The target is an addiction module antidote protein of the HigA family, from Gammaproteobacteria.

Target sequence: MTLVRSNKLPATHPGLIFKKRILEAHDLTVSEAAKKMHINRPHLNNFSTGKVSVTVPLAMKLEKSTGISAGFWLNLQKTYDLFINRNLIIDCEPLFNLKTA

Starting nanobody, numbered sequentially along the chain: EVQLVESGGRLVRTGGSLRLSCAASGFTSSIEHMGWFRQAPGKEREVVAAIDFSGDFTWHADFVKGRFTISRDNAKNTVYLQMNSLKPEDTAVYYCAAYAESPSGRGGGFSDYWGQGTQVTVSS

The two are predicted to dock like this:
Amino acid sequence: MTLVRSNKLPATHPGLIFKKRILEAHDLTVSEAAKKMHINRPHLNNFSTGKVSVTVPLAMKLEKSTGISAGFWLNLQKTYDLFINRNLIIDCEPLFNLKTA
Amino acid sequence: EVQLVESGGRLVRTGGSLRLSCAASGFTSSIEHMGWFRQAPGKEREVVAAIDFSGDFTWHADFVKGRFTISRDNAKNTVYLQMNSLKPEDTAVYYCAAYAESPSGRGGGFSDYWGQGTQVTVSS
């Protein structure tokens, strides 16, 4: 049985949102932000360009450095991951009779 | 309490323009993403456009590319769908959708929310 995720909103990678709303909005370079966040600059750069995911440690640093909760950053990542995988074919069977969601 | 209210759907002629609005109310925290879906008679609901909480990042389905533009009023939790160069194929009920944290969400859960829909009819 193939599960299709047809009713999910398209989503933006949280790193792109971070670049626009945090870095650009506050006139910060990646270098400046990485220094203040005590994070490897190439890693932060890869995040800000959408190449790497929000992890729990990154989400906690983002919370402390931006005031936006770690949970919100993790949910942005979850939404993005589900969207980009919306056509993934899932090979499994129901554990029981699924009547209503 | 929590509501998404669409407005602006009406009858327009082929080639015409229309702007849909969706006002969100009753949400106590950030709405992560908002967007528009549509459903024509006898067809499955399909995504038309989406926009992130900041308003800076948008998606448009290929079938509306260049004709429809989603936007967001940062102050009002309101999204718009500007619809230009309308075709009879665009006739559908248009639904506003939001992915947001529950207003009573002490558990921190996010849910999908839907409006009741607004009818757009494009005549020859």

The structures are computed rather than measured, and every effect on binding is likewise a prediction.

The first variant has leucine in place of Glu32, a residue of the binder's CDR1 that lies against target Phe72 and Leu76 and hydrogen-bonds to Thr79 and the Leu76 backbone. Predicted binding is roughly preserved, and the starting design stays. Leucine keeps both nonpolar contacts and adds target Asn75, while binder His33 takes over the bond to Thr79, which may offset the loss of the carboxylate.

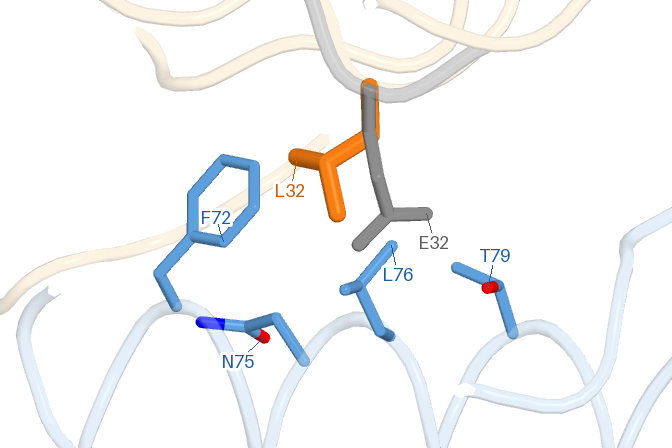
Leucine (orange) in place of Glu32 (gray), with target Phe72, Asn75, Leu76 and Thr79 in blue. Only one of the repeated predictions is pictured each time, with dashes for its possible hydrogen bonds; the text goes by what most predictions agree on, which may be fewer bonds.

Next comes isoleucine in place of Asp56, which in the binder's CDR2 touches target Lys20 and forms a salt bridge with Arg21. The computed verdict is worse. The complex cannot be modeled with confidence, but losing a negative charge beside two basic residues is a plausible cause.

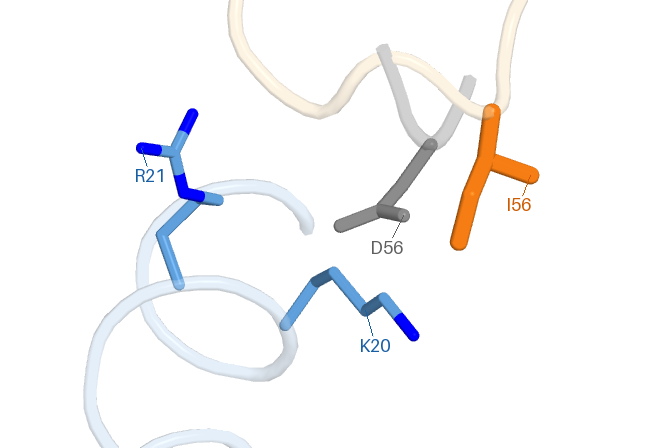
Isoleucine in place of Asp56, beside target Lys20 and Arg21.

Threonine in place of Ser30 is paired with leucine in place of Phe57. The serine touches target Phe72, and the phenylalanine covers target Thr12, Leu16, Ile17 and Lys20. Against the starting design, the pair is predicted to make a poorer binder. No reliable binding geometry emerges. Leucine may cover too little of the ring's broad patch, though either mutation could be responsible.

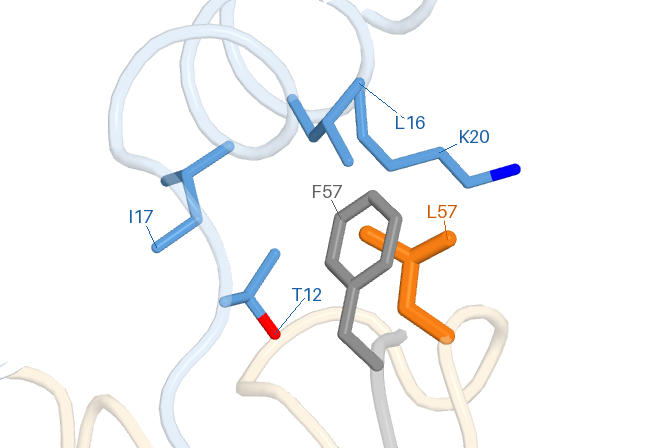
Leucine in place of Phe57, with target Thr12, Leu16, Ile17 and Lys20.

Isoleucine in place of Phe53 alters a CDR2 residue that rests on a hydrophobic cluster of target Ile17, Phe72 and Leu76. The mutation is expected to render the binder less potent. Its new contacts are uncertain, but the result suggests that the cluster needs the reach or flat face of a ring as well as nonpolar character.

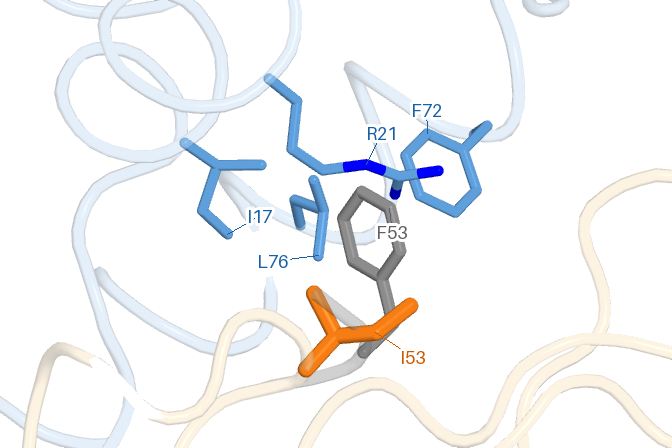
Isoleucine in place of Phe53, with target Ile17, Arg21, Phe72 and Leu76.

Another variant puts threonine in place of Ser54, which leans on target Arg21. With this mutation, predicted binding is enhanced, and the variant becomes the best design so far. Threonine keeps the contact and adds a hydrogen bond from its own backbone to Arg21. Its branched side chain may steady the loop in a shape suited to that bond.

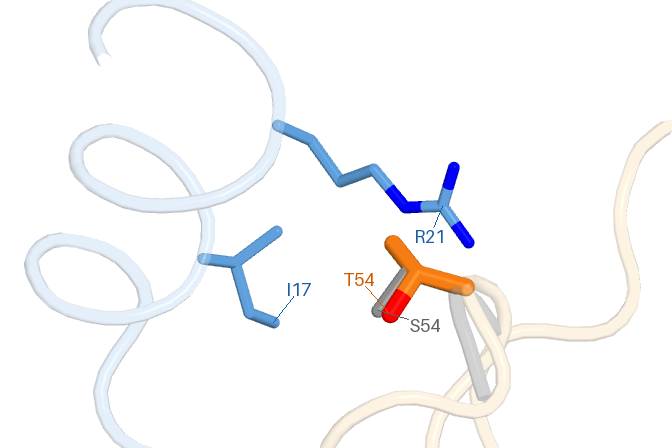
Threonine in place of Ser54, near target Ile17 and Arg21.

With Thr54 carried forward, isoleucine in place of Phe53 is combined with lysine in place of Phe110. The first ring meets target Ile17, Phe72 and Leu76, and the second, in CDR3, meets Phe72 and Asn75. Modeled binding is impaired. Isoleucine no longer reaches Leu76, lysine finds no lasting partner, and binder Phe57 loses target Ile17. Thinner hydrophobic packing is the likely reason, although the lysine's share is unknown.

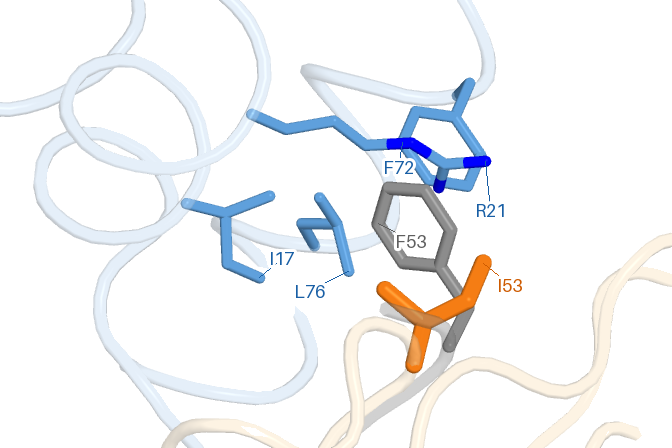
Isoleucine in place of Phe53 in the double variant, with target Ile17, Arg21, Phe72 and Leu76.

Glycine in place of Phe57 comes with leucine in place of Tyr99. The phenylalanine spans target Thr12, Leu16, Ile17 and Lys20, while the CDR3 tyrosine hydrogen-bonds to target Lys78. The prediction is far worse than for the best design so far. The binder cannot be placed reliably. Glycine removes a whole packing surface and loosens the backbone, and leucine has no hydroxyl, so both may contribute.

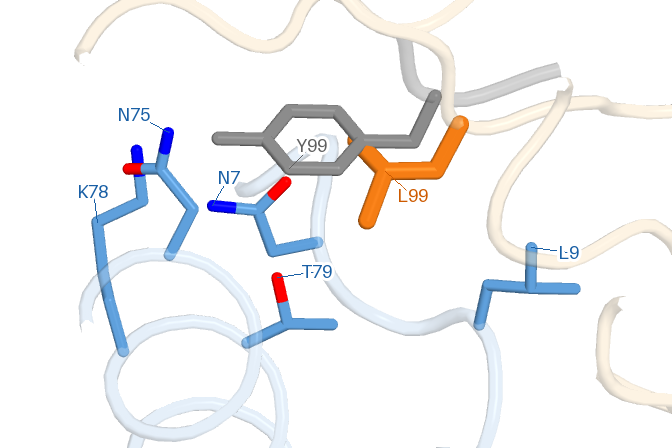
Leucine in place of Tyr99, with target Asn7, Leu9, Asn75, Lys78 and Thr79.

Arginine in place of Phe53 and phenylalanine in place of Asp56 change both the ring on the target's hydrophobic cluster and the acid beside its Lys20 and Arg21. Against the best design so far, they are predicted to leave a far poorer binder. The modeling yields no trustworthy contacts. Both sites are probably mismatched, with a charge offered to nonpolar residues and no counterion left for the basic ones.

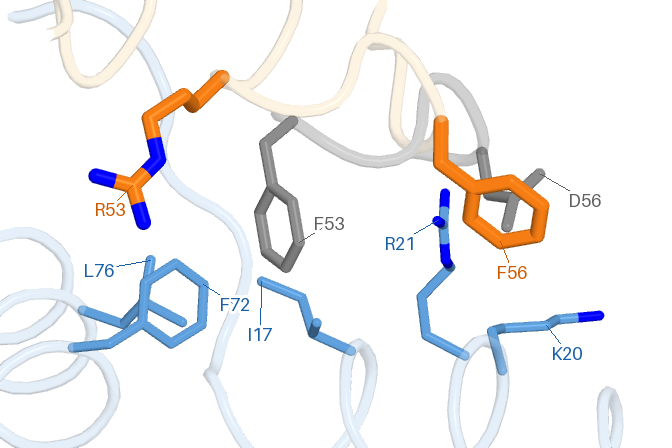
Arginine in place of Phe53 and phenylalanine in place of Asp56, with target Ile17, Lys20, Arg21, Phe72 and Leu76.

Threonine in place of Glu32 is joined by glycine in place of Glu101. Binder Glu32 touches target Phe72 and Leu76 and hydrogen-bonds to Thr79, whereas Glu101, in CDR3, has no consistent partner on the target. The pair is expected to render the binder far more potent, and both mutations are kept. Thr32 fits against target Phe72, Asn75 and Leu76. Gly101 also lacks a steady contact, but binder Tyr99 now engages target Lys8 and Leu9. A closer fit in CDR1, a more accommodating CDR3, or both could explain the gain.

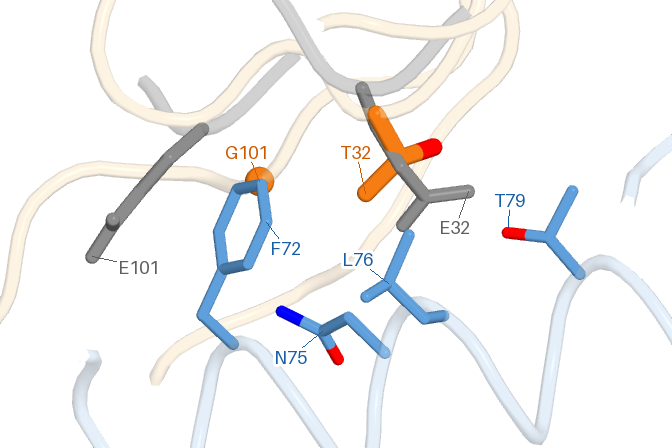
Threonine in place of Glu32 and glycine in place of Glu101, with target Phe72, Asn75, Leu76 and Thr79.

The next variant has threonine in place of Asp52, a CDR2 residue adjoining target Ile17. With this mutation, computed binding is greatly reduced. No dependable model of the complex results, and the old contact does not explain so large a loss. The aspartate may help to shape its own loop.

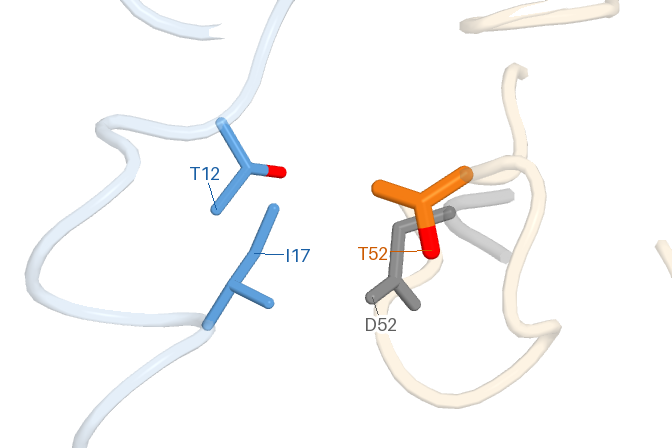
Threonine in place of Asp52, near target Thr12 and Ile17.

Glutamine in place of Ala50 lengthens a binder side chain that sits against target Leu9 and Pro10. Predicted binding is severely impaired. Glutamine retains both contacts and even hydrogen-bonds to the Pro10 backbone, so the contacts alone give no explanation. Fitting a larger, polar group here may cost more than the bond repays.

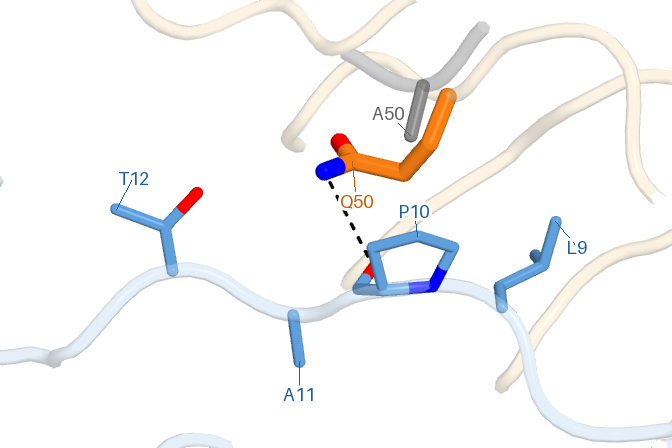
Glutamine in place of Ala50, with target Leu9, Pro10, Ala11 and Thr12.

Glycine in place of Ser30 accompanies arginine in place of Ala98. At this stage the serine only grazes target Phe72, as the alanine does target Leu9. The computed verdict is far worse. The arrangement of the complex is uncertain, and such faint contacts hardly account for the loss. A bulky charge at the base of CDR3 or a slacker CDR1 might disturb the binder's own structure.

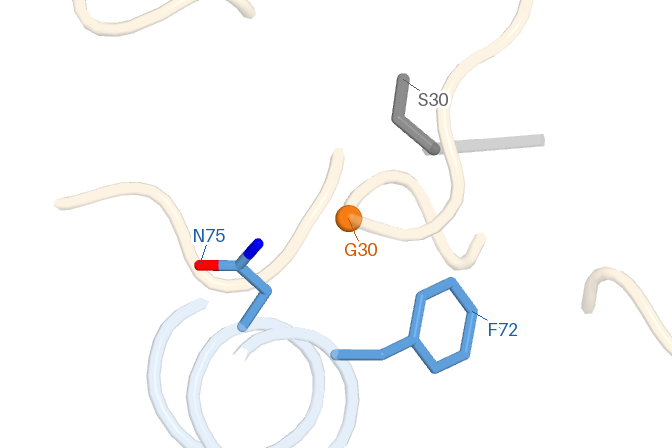
Glycine in place of Ser30, overlaid on the earlier design's pose, with target Phe72 and Asn75.

Arginine in place of Phe53 is now tried alone, again replacing the ring on target Ile17, Phe72 and Leu76. Compared with the best design so far, it is predicted to give a much poorer binder. Although its contacts cannot be assigned, this mutation is sufficient for a large loss, probably because a nonpolar patch cannot compensate for stripping water from a charge.

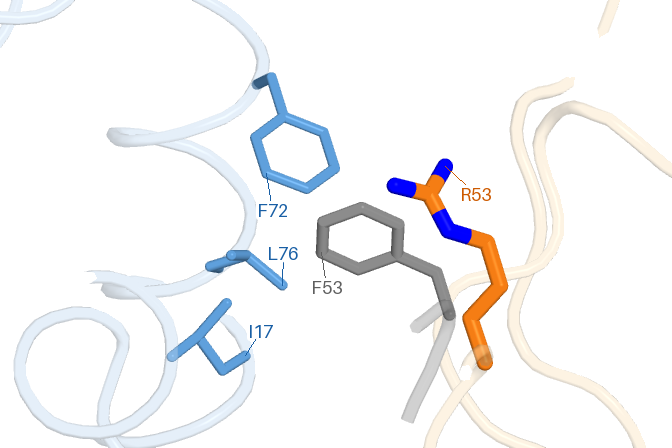
Arginine in place of Phe53, with target Ile17, Phe72 and Leu76.

Isoleucine in place of His33 is then combined with arginine in place of Phe53. The histidine touches target Ala11 and Thr79 and hydrogen-bonds to the Thr12 backbone, while the phenylalanine occupies the hydrophobic cluster. Together they are expected to render the binder far less potent. No convincing bound structure is found. Since the arginine is so costly alone, the variant says little about the histidine.

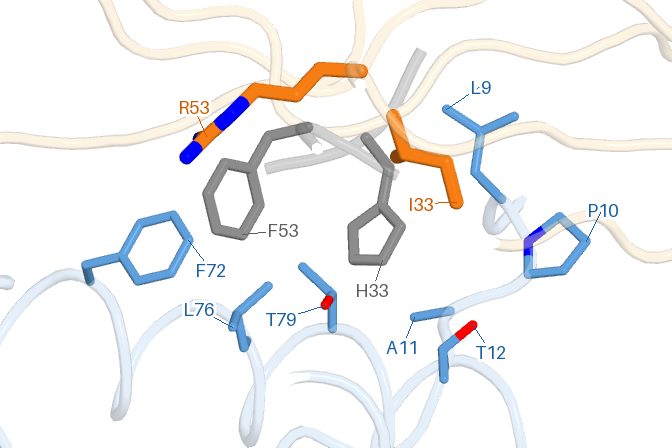
Isoleucine in place of His33 and arginine in place of Phe53, with target residues including Ala11, Thr12, Phe72, Leu76 and Thr79.

Valine in place of Tyr99 shortens a binder side chain that now contacts target Lys8, Leu9 and Thr79 and hydrogen-bonds to the Leu9 backbone. With valine there, modeled binding is enhanced, giving a new best design so far. Valine still touches Leu9 and Thr79 but gives up Lys8 and the hydrogen bond. The contacts do not explain the gain; perhaps a compact residue settles here with less strain.

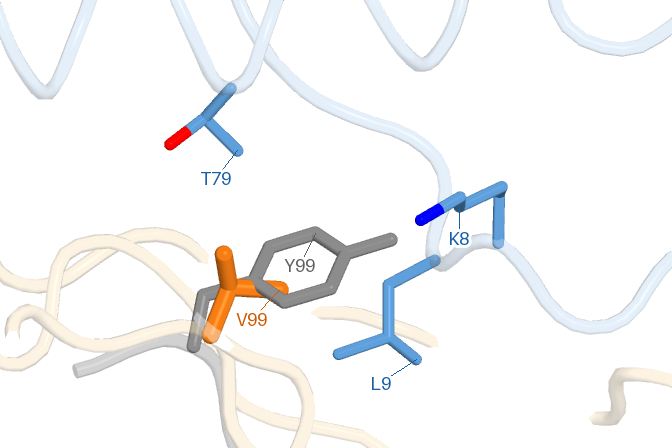
Valine in place of Tyr99, with target Lys8, Leu9 and Thr79.

Also in the binder's CDR3, arginine in place of Gly108 is paired with leucine in place of Phe110. The glycine backbone hydrogen-bonds to target Lys78, and the phenylalanine touches target Asn75. Predicted binding is improved, and both mutations are carried forward. Arginine makes no persistent contact, while leucine lies along target Asn75, Lys78 and Thr79. That wider fit on the helix is a plausible cause, but neither mutation is tested alone.

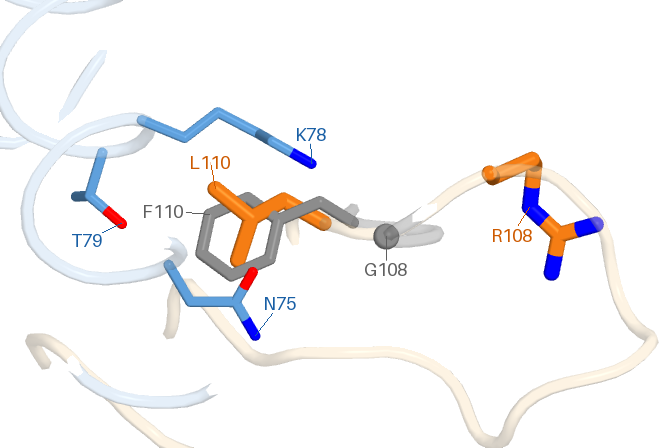
Leucine in place of Phe110 and arginine in place of Gly108, with target Asn75, Lys78 and Thr79.

Histidine in place of Thr32 comes with tryptophan in place of Phe57. The threonine meets target Phe72, Asn75 and Leu76 and by now hydrogen-bonds to Thr79; the phenylalanine covers target Thr12, Leu16, Ile17 and Lys20. The prediction is far worse. Histidine keeps the packing but loses the bond, and tryptophan leaves the helix for target Pro10, Ala11 and Thr12. Binder Thr54 also loses its bond to target Arg21. One or both larger side chains may push the loops out of register.

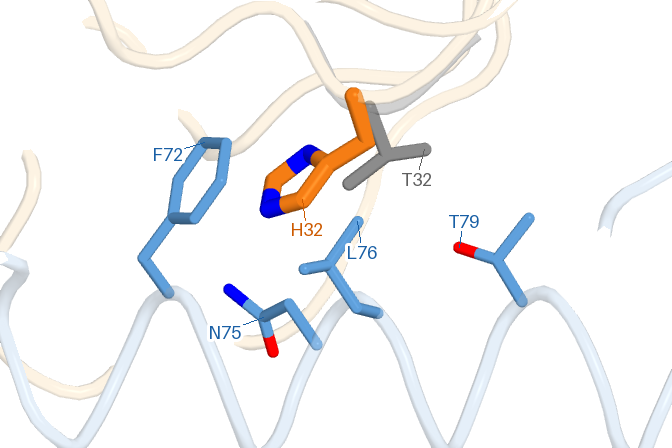
Histidine in place of Thr32, with target Phe72, Asn75, Leu76 and Thr79.

The best design overall carries Thr32, Thr54, Val99, Gly101, Arg108 and Leu110. It is predicted to bind far better than the start, and its interface is modeled with confidence.

Final sequence: EVQLVESGGRLVRTGGSLRLSCAASGFTSSITHMGWFRQAPGKEREVVAAIDFTGDFTWHADFVKGRFTISRDNAKNTVYLQMNSLKPEDTAVYYCAAVAGSPSGRGRGLSDYWGQGTQVTVSS

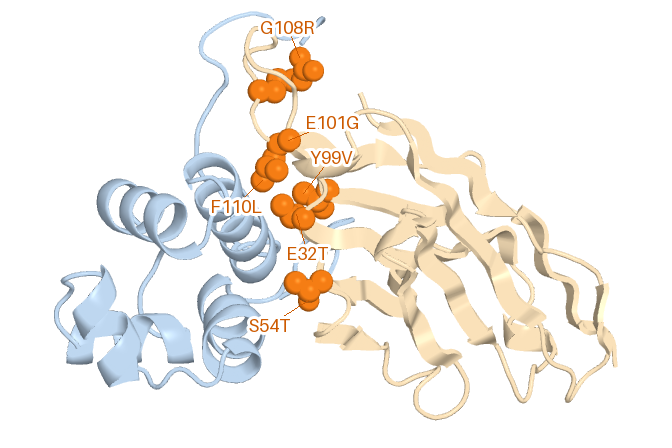
The final complex, with the target pale blue, the binder pale orange and the side chains that differ from the start as orange spheres.

The predictions favor a binder whose CDR2 matches both the nonpolar and the basic parts of this target. Binder Phe53 suits the cluster of target Ile17, Phe72 and Leu76, and binder Phe57 suits the surface formed by target Thr12, Leu16, Ile17 and Lys20. Target Arg21 is served by an acid at binder position 56 and threonine at 54, while aspartate is preferred to threonine at 52.

Along the target helix from Phe72 to Thr79, the favored design uses modest, uncharged side chains: Thr32, Val99 and Leu110, of which only the valine is tested singly. The target's loop from Asn7 to Thr12 is held by binder residues that include His33, Phe37, Trp59 and the small Ala50, with binder Asp112 forming a salt bridge to target Lys8.

The predictions argue against arginine or isoleucine at binder position 53, loss of the acid at 56 and glutamine at 50. Replacing Phe57 with a smaller or larger residue also looks unfavorable, though that evidence comes only from paired mutations. An added hydrogen bond is no guarantee of better predicted binding, and the fit of the side chain appears to matter at least as much.